# Substitutions in a minibinder against GDP-mannose pyrophosphatase

A leucine on one strand of the target, GDP-mannose pyrophosphatase from Protochlamydia, offers a binder both a nonpolar side chain to pack against and a backbone to hydrogen-bond with. Here a 91-residue minibinder covers it and the neighbouring strands and loops. All structures and binding effects below are computed predictions, not experimental findings.

Target sequence: MLANKPFELPTIEESTLIFEESLIKIQRDTLKLKDSPPYRYYSLLTPPYAVVILALTHNGTYVLNEEYRHPTKRILLSCPGGFLNDEKEDPIEAAKRELEEETGFHAETFTLIGSAYPYAGISRQKTFYVKATGTVLTTSPSLEPSEIIRTRLITPQQLNQTMAEFELDGTLCTALFFNARHHS

Starting binder: SGLSPEEVRELIESIREPVRRIIEEHRDELKEFGVKVETADEFVELVNEVVKTGAHIKVIIENAMMIRDGEDALNALVKLYNVLIYVLKKQ

That leucine is the target's Leu153, met by binder helices 1 and 4. Nearby, the target's Leu137 touches binder helices 3 and 4. Each variant is built on, and compared with, the best design so far.

## Phe33 to Leu

Changing Phe33 to Leu in binder helix 1 is predicted to weaken binding. Phenylalanine rests against the target's Thr61, Leu153, Ile154, Thr155 and Gln158, while its backbone hydrogen-bonds to target Asn59. The variant cannot be placed reliably, but leucine probably covers less of this broad patch. Phe33 stays.

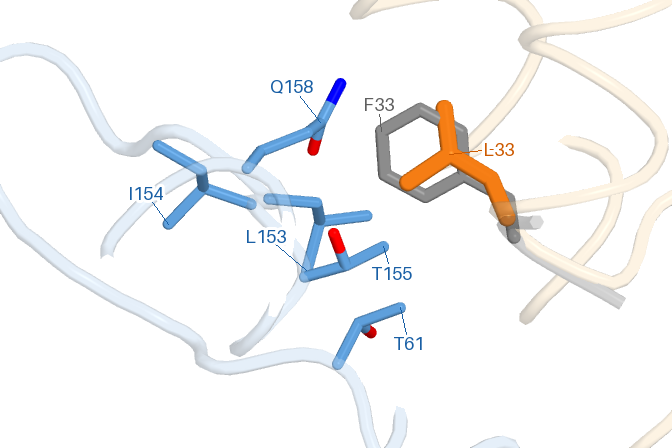
Phe33 to Leu, with the old side chain gray, the new one orange, and target Thr61, Leu153, Ile154, Thr155 and Gln158 blue. In every panel, a dashed line is a polar contact in that particular model; the text follows the consensus of the predictions, so the two can differ.

## Lys58 to Glu

Lys58 to Glu, in helix 3, leaves the prediction about the same and is not kept. Lysine only grazes the target's Ser140 and glutamate makes no lasting contact, which may explain why reversing the charge matters little.

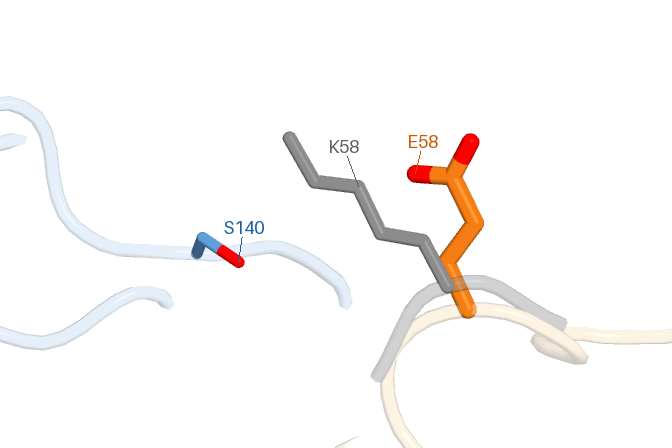
Lys58 to Glu near target Ser140.

## Val59 to His

The predicted effect of Val59 to His in helix 3 is strongly negative. Valine nestles against the target's Leu137 and Thr139. A larger, more polar ring may fit badly there, though the variant's position is uncertain.

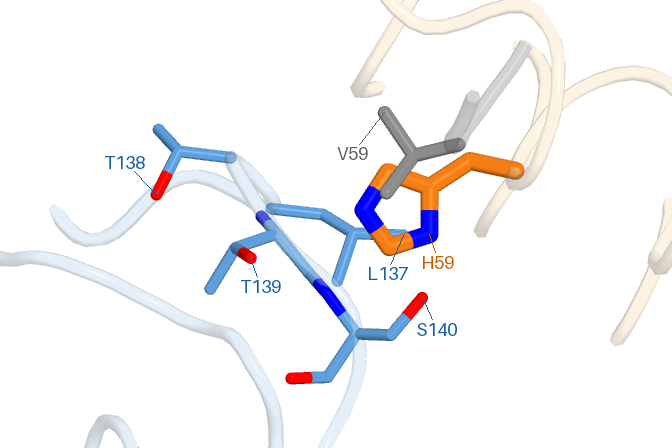
Val59 to His beside target Leu137 through Ser140.

## Val59 to Leu

Val59 to Leu is expected to hurt. No dependable pose emerges, but leucine is also nonpolar, suggesting that size and shape matter against the target's Leu137 and Thr139.

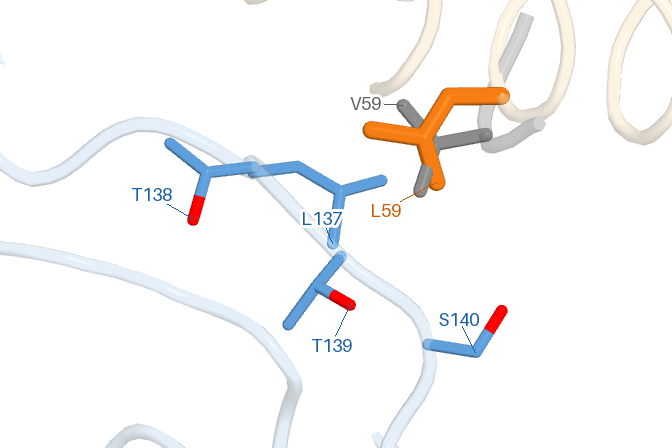
Val59 to Leu beside target Leu137 through Ser140.

## Asp72 to Ser

Substituting Asp72 to Ser in a binder loop is inferior by the score. Aspartate forms a salt bridge with the target's Arg152, which neutral serine cannot do. That is the likely cost, although the new contacts are unresolved.

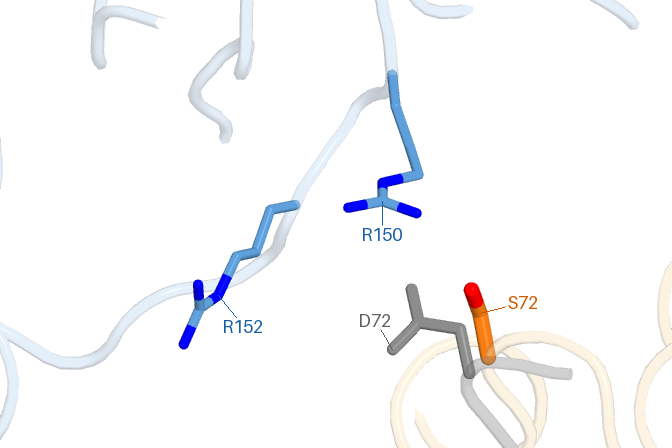
Asp72 to Ser with target Arg150 and Arg152.

## Val59 to Lys

Val59 to Lys is predicted to weaken binding greatly. The variant has no trustworthy placement, but a long, charged side chain probably suits valine's spot against target Leu137 and Thr139 poorly. The starting binder remains the best design so far.

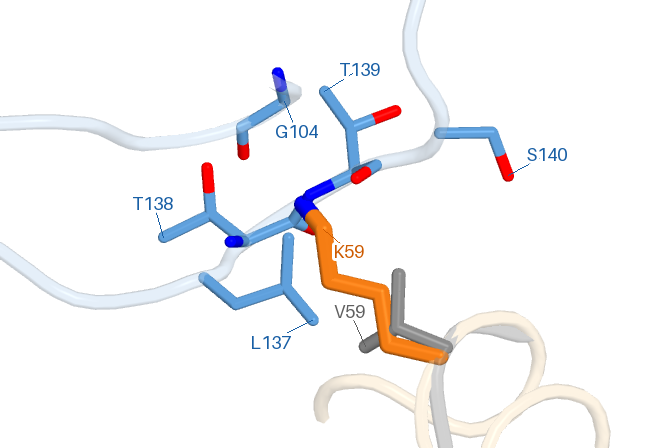
Val59 to Lys, laid onto the earlier design's pose, with target Gly104 and Leu137 through Ser140.

## Asn75 to Gln

Asn75 to Gln, in helix 4, is predicted to strengthen binding greatly. Glutamine keeps asparagine's hydrogen bond to the backbone of target Leu153 and adds packing against target Arg152 and Leu153. Its extra methylene seems to supply contact surface while leaving the amide well placed. Gln75 is carried forward.

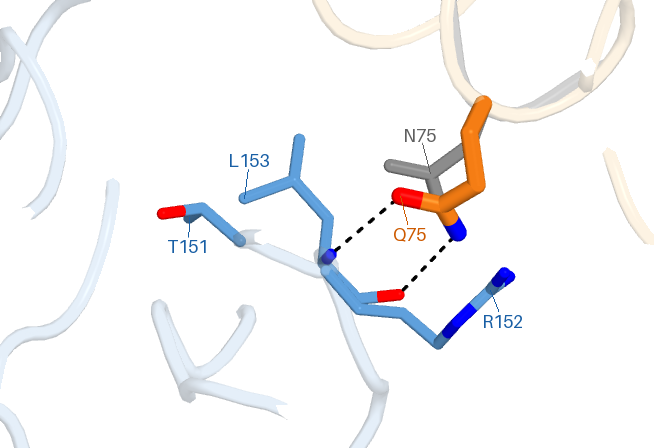
Asn75 to Gln with target Thr151, Arg152 and Leu153.

## Val83 to Trp

Val83 to Trp, in helix 4, has a negative predicted effect. Its packing moves from target Leu137 to Val136 and Thr138. Binder Lys79 gains target Phe105, but binder His56 and Val59 lose their packing against target Thr138 and Thr139, respectively. The bulky ring may displace its neighbours.

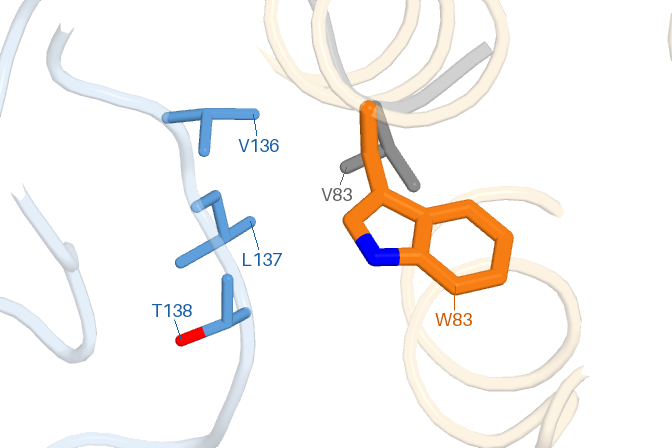
Val83 to Trp with target Val136, Leu137 and Thr138.

## Glu29 to Leu and Asp72 to Leu

Together, Glu29 to Leu in helix 1 and Asp72 to Leu are far inferior by the score. Position 29 trades a hydrogen bond to target Gln158 for simple packing, and position 72 trades its salt bridge with target Arg152 for packing against Arg150. Nonpolar contact appears a poor replacement, though the two effects cannot be separated.

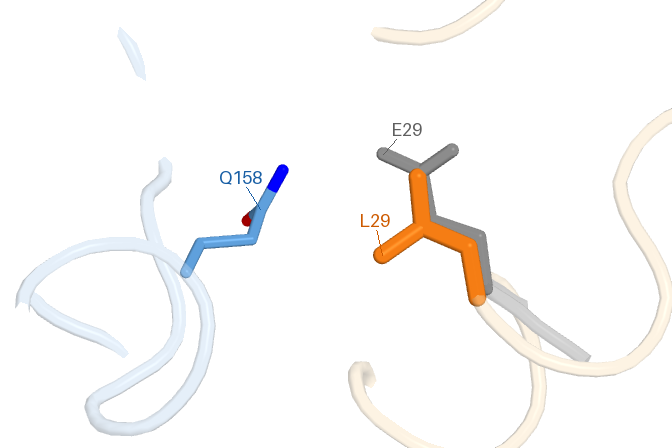
Glu29 to Leu beside target Gln158.

## Asn63 to Leu

Asn63 to Leu, in helix 3, is expected to help. Asparagine hardly reaches the target's Leu137, whereas leucine settles against it, plausibly a better hydrophobic match. Binder Val83 and Tyr86 gain contact with target Val136 and Glu108, respectively. Meanwhile binder Phe33 leaves target Gln158, and binder Asn82 loses its hydrogen bond to target Leu137's backbone. Leu63 is kept.

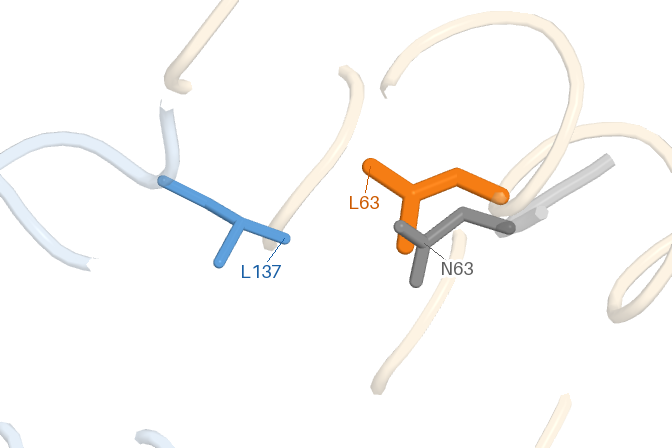
Asn63 to Leu beside target Leu137.

## Asn82 to Ala

Predicted binding weakens with Asn82 to Ala in helix 4. Asparagine at this stage leans on the target's Thr57, while alanine only brushes target Val136. The lost contact may outweigh binder Phe33 regaining target Gln158.

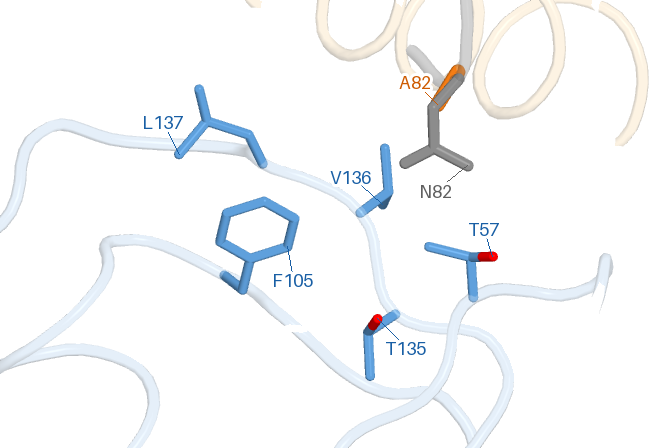
Asn82 to Ala with target Thr57, Phe105 and Thr135 through Leu137.

## Gln75 to Met

The predicted effect of Gln75 to Met is negative. Methionine still lies against the target's Arg152 and Leu153, but the hydrogen bond to that leucine's backbone disappears, as does binder Val78's packing against it. This suggests that the amide matters as well as the length.

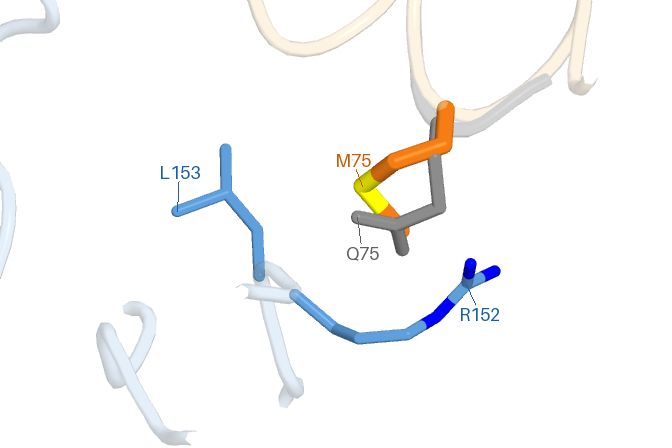
Gln75 to Met with target Arg152 and Leu153.

## Val83 to Trp alongside Leu63

With Leu63 now in the binder, Val83 to Trp is again inferior by the score. Valine touches target Val136 and Leu137, and tryptophan keeps only Val136, perhaps because it is too large. Binder Phe33 regains target Gln158, while binder Glu32 loses its packing against target Thr155.

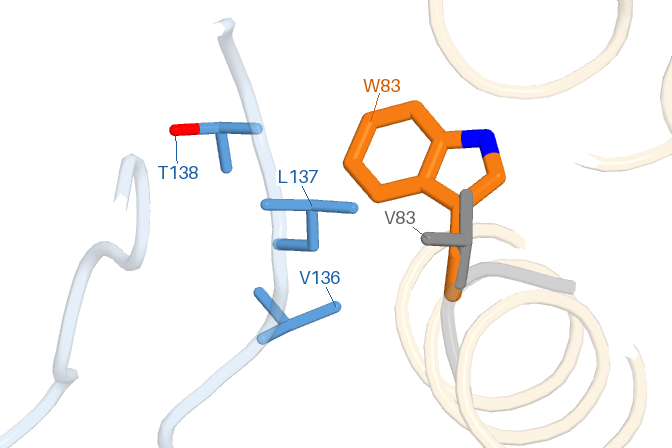
Val83 to Trp near target Val136, Leu137 and Thr138.

## Asn82 to Asp and Val83 to Leu

Combining Asn82 to Asp with Val83 to Leu is superior by the score, and both are carried forward. Local contacts do not explain why: aspartate only skims target Thr57, Asn59, Val136 and Leu153, and leucine keeps target Val136 but loses Leu137.

Elsewhere, binder Lys79 gains target Phe105 and Leu137, and binder Tyr86 gains target His106, while binder Glu32 releases target Thr155 and Gln157. Helix 4 may sit better overall, but neither substitution can be credited alone.

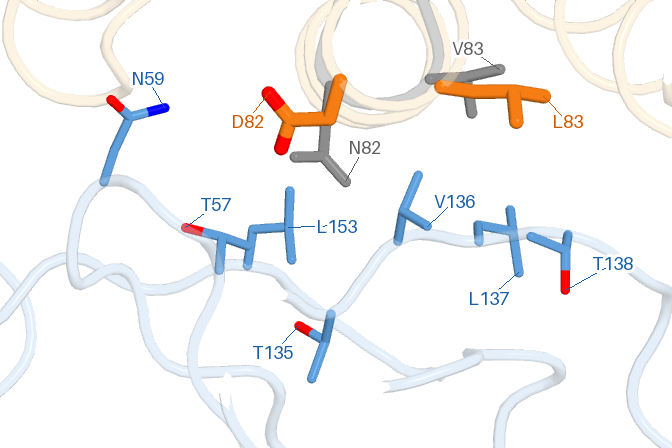
Asn82 to Asp and Val83 to Leu with target Thr57, Asn59, Thr135 through Thr138, and Leu153.

## Pro5 to Lys

Pro5 to Lys, in helix 1, makes essentially no predicted difference and is not adopted. Neither residue stays in contact with the target.

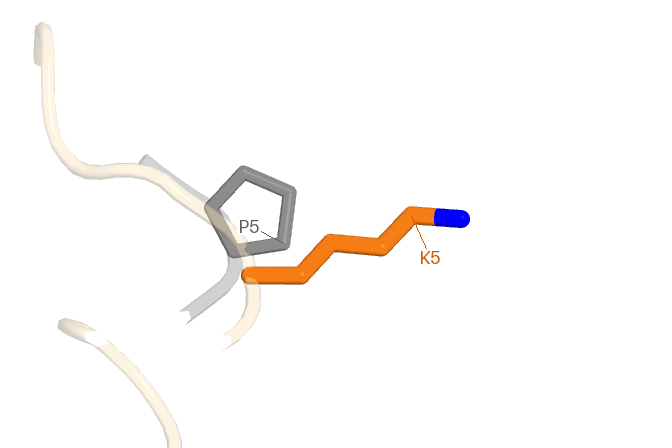
Pro5 to Lys, with no target residue close enough to draw.

## Leu83 to Arg

Leu83 to Arg is expected to hurt badly. Arginine retains target Val136 and adds hydrogen bonds to target Thr138 and the Leu137 backbone. However, binder His56 and Tyr86 lose their packing against target Thr138 and His106, respectively. The new bonds may not repay those losses and the cost of partly burying a charge.

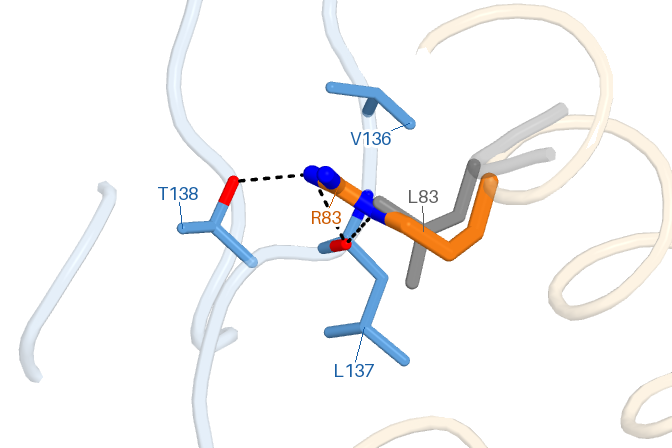
Leu83 to Arg with target Val136, Leu137 and Thr138.

## Lys79 to Met

Lys79 to Met, in helix 4, is about level by the score, so lysine stays. Methionine preserves the packing against target Phe105, Leu137 and Leu153 but lacks the hydrogen bond to target Thr151's backbone. Lysine's hydrocarbon stem therefore seems to do most of the work.

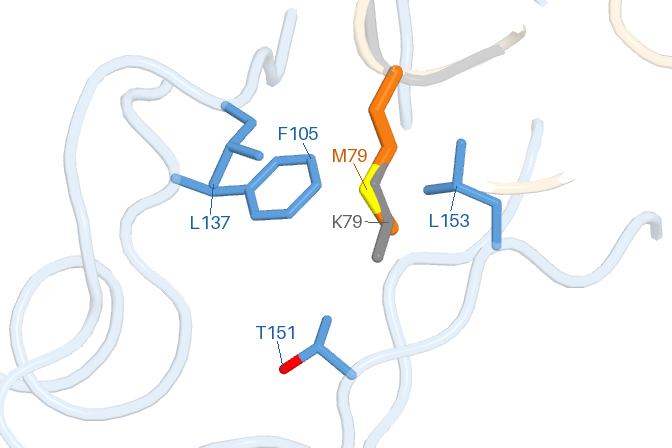
Lys79 to Met with target Phe105, Leu137, Thr151 and Leu153.

## Gly34 to Leu

Gly34 to Leu, in the loop after helix 1, is predicted to weaken binding sharply. Glycine lightly touches target Asn59, and leucine finds no stable partner. Binder Phe33 loses its backbone hydrogen bond to that asparagine, while binder Gln75 and Lys79 lose packing against target Leu153 and Phe105, respectively. New contacts from binder Glu32 to target Thr155 and binder Asp82 to target Thr57 apparently fail to compensate. Glycine may permit a turn that leucine disfavors.

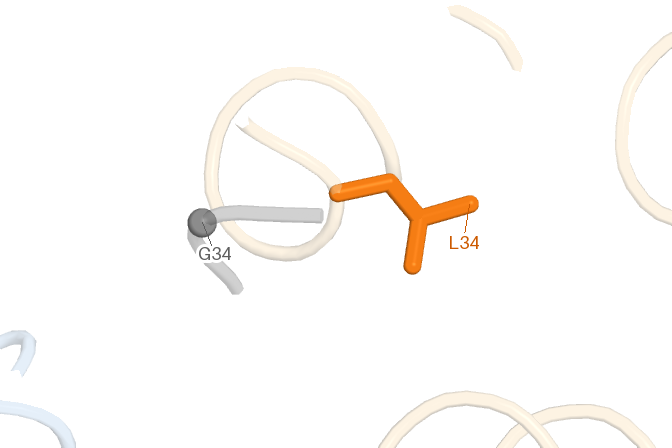
Gly34 to Leu, with the old binder laid onto the new pose and no target residue close enough to draw.

## The final design

The best design overall carries Asn63 to Leu, Asn75 to Gln, Asn82 to Asp and Val83 to Leu. It is far superior to the start by the score, and its interface is predicted with confidence.

Final binder: SGLSPEEVRELIESIREPVRRIIEEHRDELKEFGVKVETADEFVELVNEVVKTGAHIKVIIELAMMIRDGEDALQALVKLYDLLIYVLKKQ

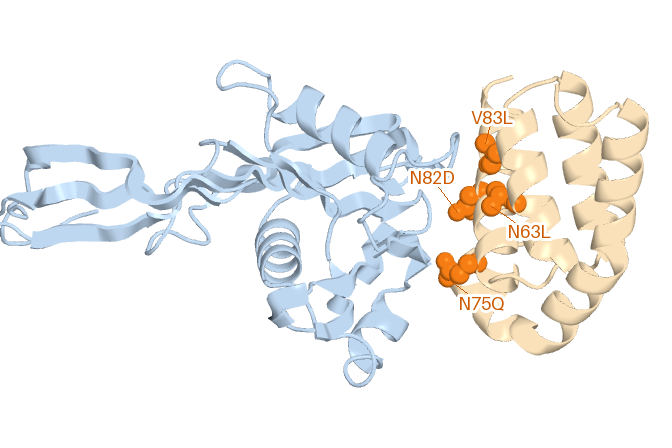
The final complex, with the target pale blue, the binder pale orange and side chains that differ from the start as orange spheres.

## What this target wants

The predictions favor well-fitted nonpolar packing around the target's Val136, Leu137 and Leu153. On the binder, that means an aromatic ring at 33, a compact valine at 59, leucine at 63 and a long hydrocarbon stem at 79. Leucine at 83 is favored together with aspartate at 82.

They also favor particular polar links: binder Gln75 bonding to the backbone of target Leu153, and binder Asp72 pairing with target Arg152. Binder Glu29 may be worth keeping, though it is never changed alone.

In the binder, the predictions argue against enlarging Val59, placing tryptophan or arginine at 83, trimming 82 to alanine, or replacing Gly34 with leucine. An added contact is not always a gain, so check what neighbouring residues give up for it.